Side chain changes in a nanobody against a Thermoprotei protein

The starting design is a 122-residue nanobody whose three binding loops, CDR1 to CDR3, sit across helices and strands of a nucleotidyltransferase domain-containing protein from Thermoprotei. All structures and binding outcomes here are computed, and none is measured.

Target: MSINYYEVELEKVKEAVREVLEKYDYILIAVIFGSVLRRRIVRDVDIGIITSRPLAFRELTEIASQLEEKLSVEIDIVPLEEAPPLLRYKALSEGLIVINRDPKKYHYLLSEAFMELNDFEISLKMASKKPGVQ

Starting design: QVQLQESGGGLVQAGGSLRLSCAASGTIFYFFRMGWYRQAPGKERELVASISFDGSTNYADSVKGRFTISRDNAKNTVYLQMNSLKPEDTAVYYCAVGPSMRSFGEEYYSYWGQGTQVTVSS

Numbering is sequential along each chain, and target residues are always marked as such. CDR1 and CDR2 cover a nonpolar patch around target Pro54, Phe57 and Leu60, while CDR3 hydrogen-bonds to the strand carrying target Asp76. Each round alters the baseline, the best design so far.

Round 1 changes Phe32 to Met and Met101 to Phe. Both original residues touch target Phe57 and Leu60, and Met101 also reaches target Thr61 and Ile77. Does this version bind better than the baseline?

Prediction: No, binding declines sharply. No reliable pose emerges. A ring may crowd position 101 or be missed at 32.

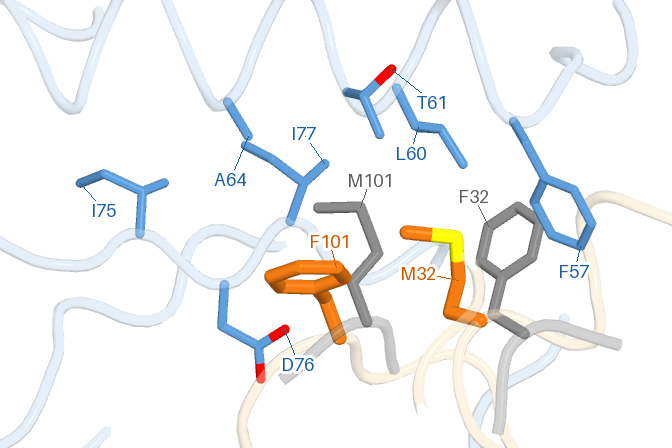
Met101 to Phe and Phe32 to Met near target Phe57 and Leu60, with old side chains gray, new ones orange and target residues blue. Here and below, any dashes link polar atoms that lie close in one sampled model; the text counts only contacts that most of the models share.

Round 2 changes Met101 to Ile alone, at the CDR3 site against target Phe57, Leu60, Thr61 and Ile77. Does this reduce binding?

Prediction: No, it increases it, and this becomes the baseline. Ile keeps those contacts and the backbone hydrogen bond to target Asp76. Tyr30 gains a backbone hydrogen bond to target Glu82, and Pro99 meets target Pro79. The stiffer, branched side chain may steady the loop.

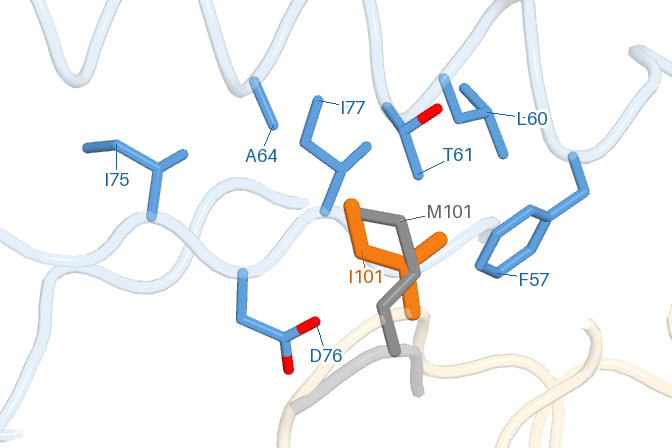
Met101 to Ile among target Phe57, Leu60, Thr61 and Ile77.

Round 3 changes Tyr30 to Phe and Tyr111 to Met. In CDR1, Tyr30 rests on target Pro54, Leu55, Pro79 and Glu82, hydrogen-bonding to the target Leu55 backbone. Tyr111 grazes target Glu82. Is this variant worse at binding than the baseline?

Prediction: Yes, far worse. Phe30 retains only target Glu82, Phe29 loses target Pro54, and Met111 meets target Pro84. The missing Tyr30 hydroxyl may unseat CDR1, though neither change is isolated.

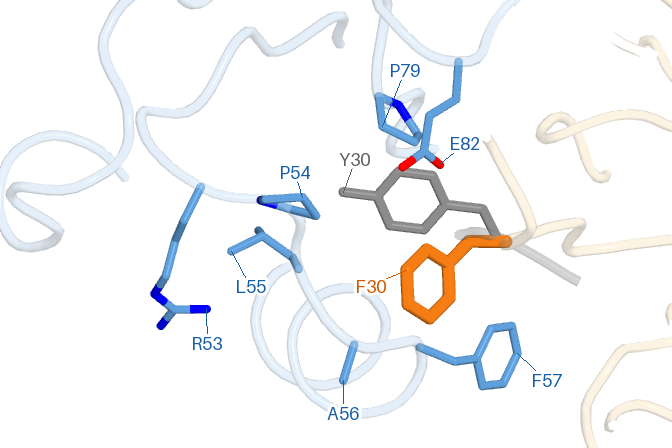
Tyr30 to Phe near target Pro54, Leu55 and Glu82.

Round 4 changes Phe53 to Glu, where CDR2 leans on target Phe57. Does binding improve over the baseline?

Prediction: No, it declines greatly, leaving no dependable pose. In this baseline, a charge may be a poor substitute for contact between rings.

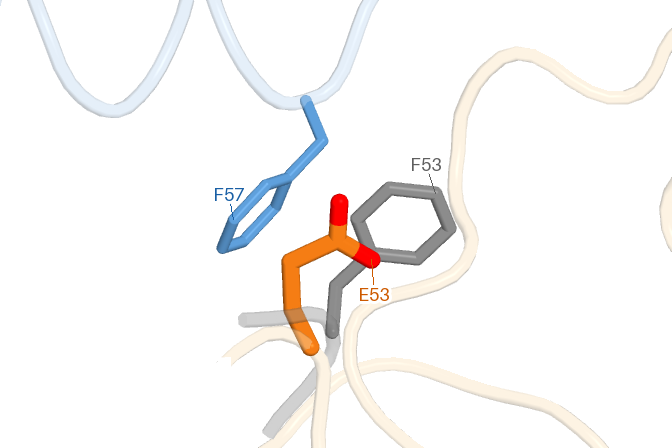
Phe53 to Glu beside target Phe57.

Round 5 changes Phe32 to Met and Ile101 to Leu. Both positions press against target Phe57 and Leu60. Does the pair reduce binding?

Prediction: Yes, severely. The binder cannot be placed with confidence. Both replacements are nonpolar, suggesting that shape matters at this patch.

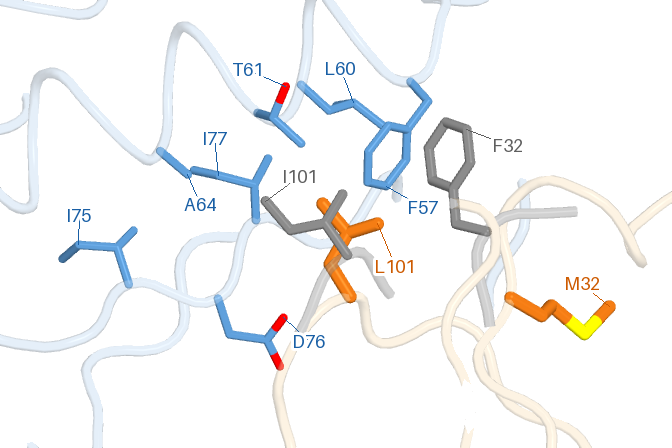
Ile101 to Leu and Phe32 to Met near target Phe57, Leu60 and Ile77.

Round 6 changes Tyr108 to Leu and Ser110 to Gln in CDR3. Tyr108 hydrogen-bonds to target Asp46 and touches target Val78 and Leu87. Ser110 bonds to the target Glu82 backbone and touches target Pro84. Is this variant a worse binder?

Prediction: Yes, much worse, with no trustworthy pose. Leu cannot supply the hydroxyl's bond and Gln may be too long, so either could be responsible.

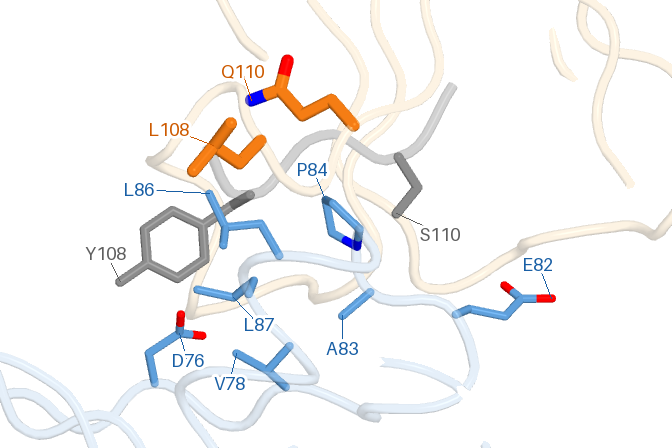
Tyr108 to Leu and Ser110 to Gln, overlaid on the earlier pose near target Val78, Glu82 and Leu87.

Round 7 changes Pro99 to Leu, where CDR3 lies against target Pro79, Glu82 and Ala83. Is binding improved?

Prediction: No, it drops steeply, and the pose is uncertain. Proline's compact ring probably fits closely while restraining the loop's backbone.

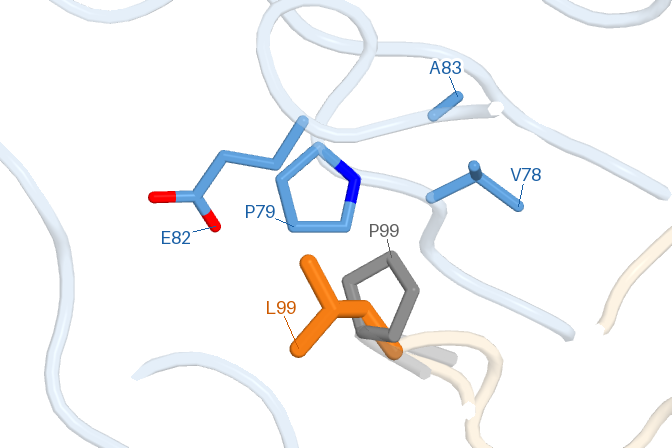
Pro99 to Leu near target Pro79, Glu82 and Ala83.

Round 8 changes Thr57 to Ile and Pro99 to Glu. The binder's Thr57, in CDR2, has no consistent contact, whereas Pro99 meets target Pro79, Glu82 and Ala83. Do these changes reduce binding?

Prediction: Yes, greatly. No convincing pose forms. Losing proline again is the likely cause, perhaps compounded by repulsion from target Glu82.

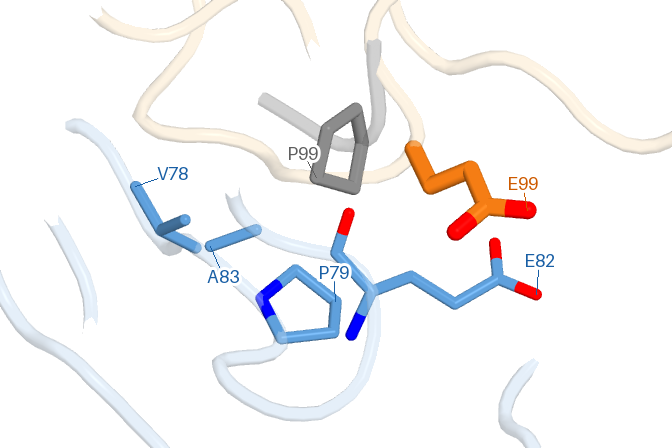
Pro99 to Glu, overlaid on the earlier pose near target Pro79 and Glu82.

Round 9 changes Asn58 to Tyr and Ser100 to Ile. Asn58 in CDR2 brushes target Met1, and Ser100 hydrogen-bonds to target Asp76. Does this variant bind worse than the baseline?

Prediction: Yes, far worse, without a reliable pose. Ile would put a nonpolar group beside a carboxylate, a plausible penalty, although Tyr58 may contribute.

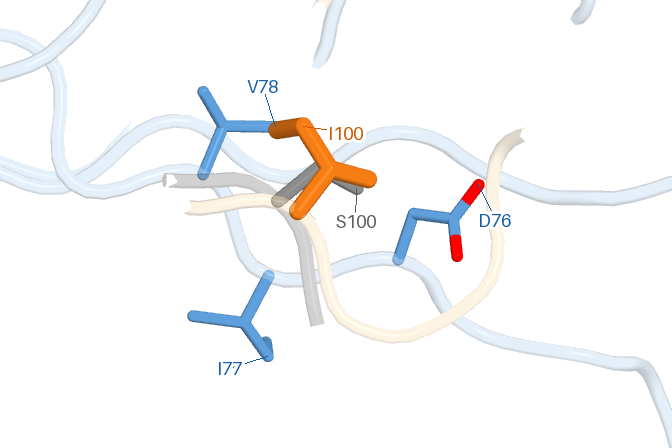
Ser100 to Ile beside target Asp76, Ile77 and Val78.

Round 10 changes Asp54 to Trp and Tyr108 to Asp. Asp54 in CDR2 touches target Phe57, while Tyr108 bonds to target Asp46. Does this version improve binding?

Prediction: No, binding declines sharply, and placement is unclear. Asp108 may repel target Asp46, and Trp54 may be too bulky.

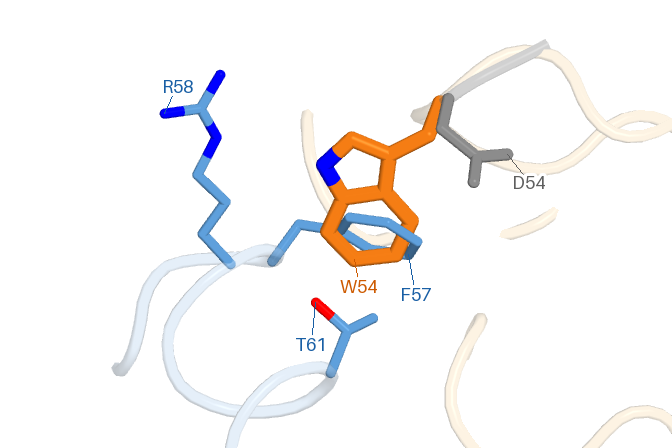
Asp54 to Trp, overlaid on the earlier pose near target Phe57, Arg58 and Thr61.

Round 11 changes Asn58 to Leu and Tyr108 to His. Asn58 skims target Met1, and Tyr108 contacts target Asp46, Val78 and Leu87. Does this reduce binding?

Prediction: Yes, it reduces it. Leu58 remains marginal, His108 keeps only target Leu87, and Ile101 loses its packing against target Ile77. The smaller, more polar ring probably fills its site less well.

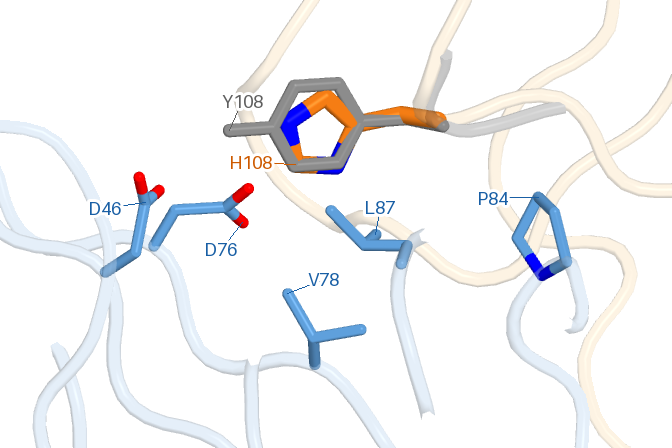
Tyr108 to His near target Asp46, Val78 and Leu87.

Round 12 changes Phe29 to Ile and Tyr108 to Leu. Phe29 in CDR1 touches target Pro54 and Glu82, while Tyr108 spans target Asp46, Val78 and Leu87. Is this variant worse at binding?

Prediction: Yes, much worse, with no credible pose. Leu108 is shared with round 6, which points to the lost ring without proving it responsible.

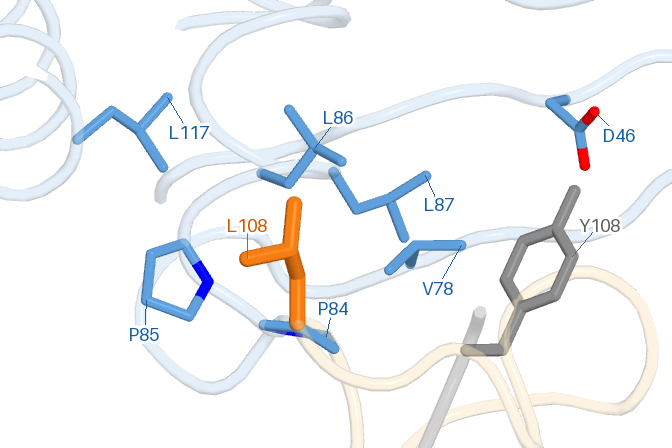
Tyr108 to Leu, overlaid on the earlier pose near target Asp46, Val78 and Leu87.

Round 13 changes Gly105 to Arg and Tyr109 to Phe in CDR3. Gly105 has no lasting contact, and Tyr109 grazes target Pro84. Does binding improve on the baseline?

Prediction: Yes, it improves, and both changes carry forward. Neither residue gains a contact, and Ser103 loses its hydrogen bonds to target Asp76, so the contacts do not explain the gain.

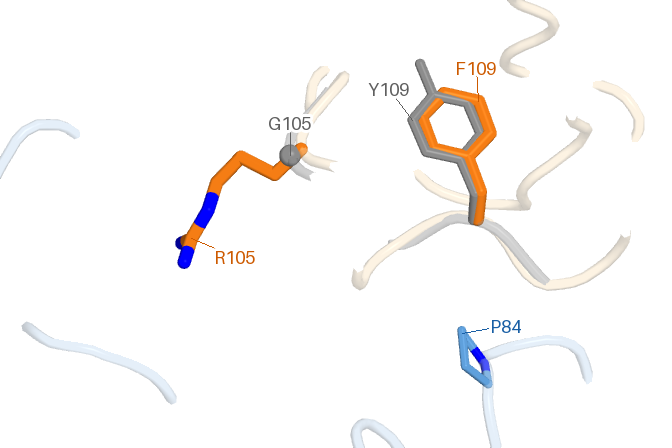
Tyr109 to Phe and Gly105 to Arg, shown with target Pro84.

Round 14 changes Tyr108 to Phe, removing the hydroxyl that bonds to target Asp46. Does this reduce binding?

Prediction: No, binding roughly holds, and the baseline keeps Tyr. Phe108 lies against target Phe33, Val78 and Leu87, and Ser103 regains a backbone bond to target Asp76. The ring appears to matter more than its hydroxyl.

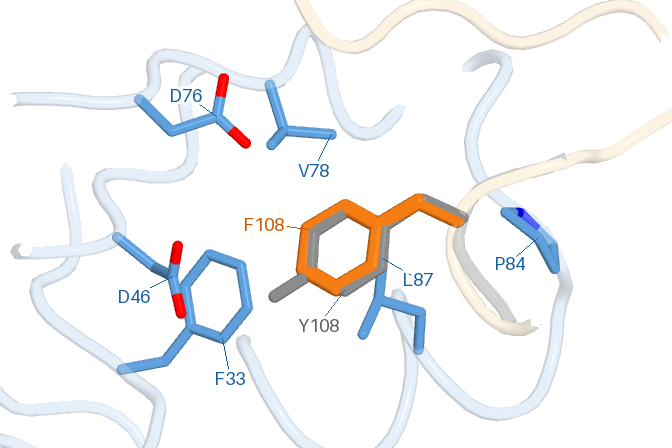
Tyr108 to Phe among target Phe33, Asp46, Val78 and Leu87.

Round 15 changes Phe29 to Glu and Phe53 to Glu. Phe29 rests on target Pro54 and Glu82, and Phe53 on target Phe57. Is this variant worse than the baseline?

Prediction: No, it binds better and becomes the baseline. Glu29 keeps target Pro54 and a backbone bond to target Glu82. Glu53 still touches target Phe57, now joined by Ser52. Phe32 reaches target Pro79, and Tyr111 hydrogen-bonds to target Glu82. Given round 4, Glu53's effect seems to depend on Glu29, the round 13 changes, or both.

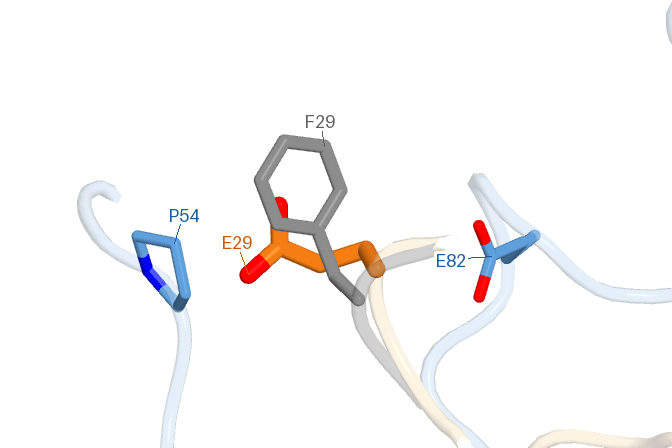
Phe29 to Glu near target Pro54 and Glu82.

Round 16 changes Phe32 to Leu and Phe109 to Tyr. Phe32 in CDR1 covers target Ala56, Phe57, Leu60 and Pro79, while Phe109 brushes target Pro84. Is binding improved?

Prediction: No, it declines greatly. Tyr109 stays peripheral, Leu32 loses target Ala56, Pro99 loses target Pro79, and Ile101 loses a backbone bond to target Ile77. Removing the Phe32 ring probably loosens the shared packing, although reverting position 109 may contribute.

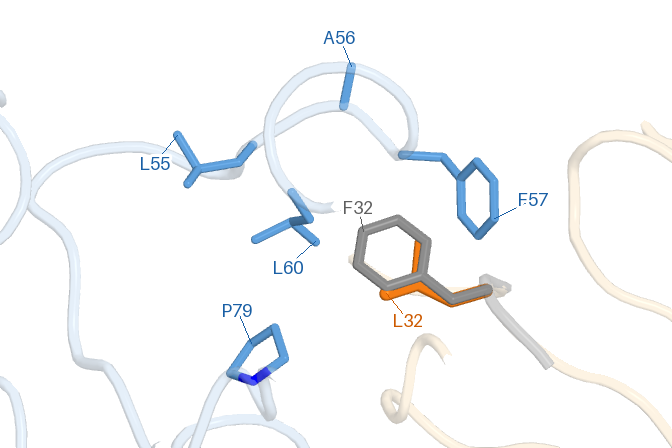
Phe32 to Leu near target Ala56, Phe57, Leu60 and Pro79.

The best design comes from round 15 and combines Phe29 to Glu, Phe53 to Glu, Met101 to Ile, Gly105 to Arg and Tyr109 to Phe. It has a confidently modelled interface and is predicted to bind far better than the start.

Final design: QVQLQESGGGLVQAGGSLRLSCAASGTIEYFFRMGWYRQAPGKERELVASISEDGSTNYADSVKGRFTISRDNAKNTVYLQMNSLKPEDTAVYYCAVGPSIRSFREEYFSYWGQGTQVTVSS

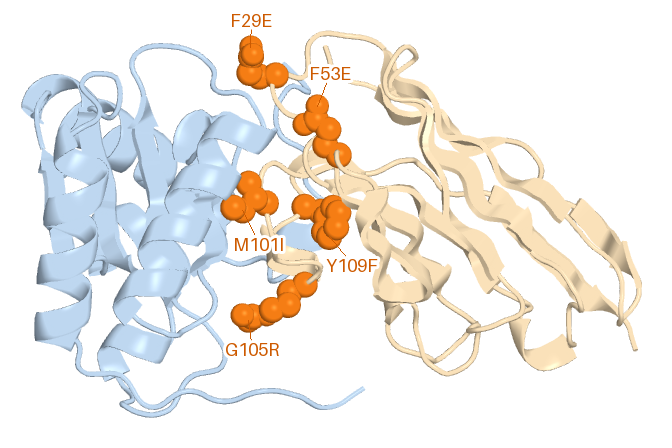
The final complex, with the target pale blue, the binder pale orange and side chains that differ from the start as orange spheres.

Against this target, the predictions favor closely fitted nonpolar side chains: Ile101 and probably an aromatic Phe32 on target Phe57 and Leu60, Pro99 on target Pro79, and Tyr or Phe at 108 over target Val78 and Leu87. The favored designs also keep hydrogen bonds from Tyr30, Ser100 and Ser110, plus a salt bridge from the never-varied Arg102 to target Glu68. Glutamates at 29 and 53 are favored together, with Arg105 and Phe109 present. The predictions argue against replacing Pro99 and, less certainly because those changes come in pairs, against removing the hydroxyls at 30 and 100 or the six-membered rings at 32 and 108.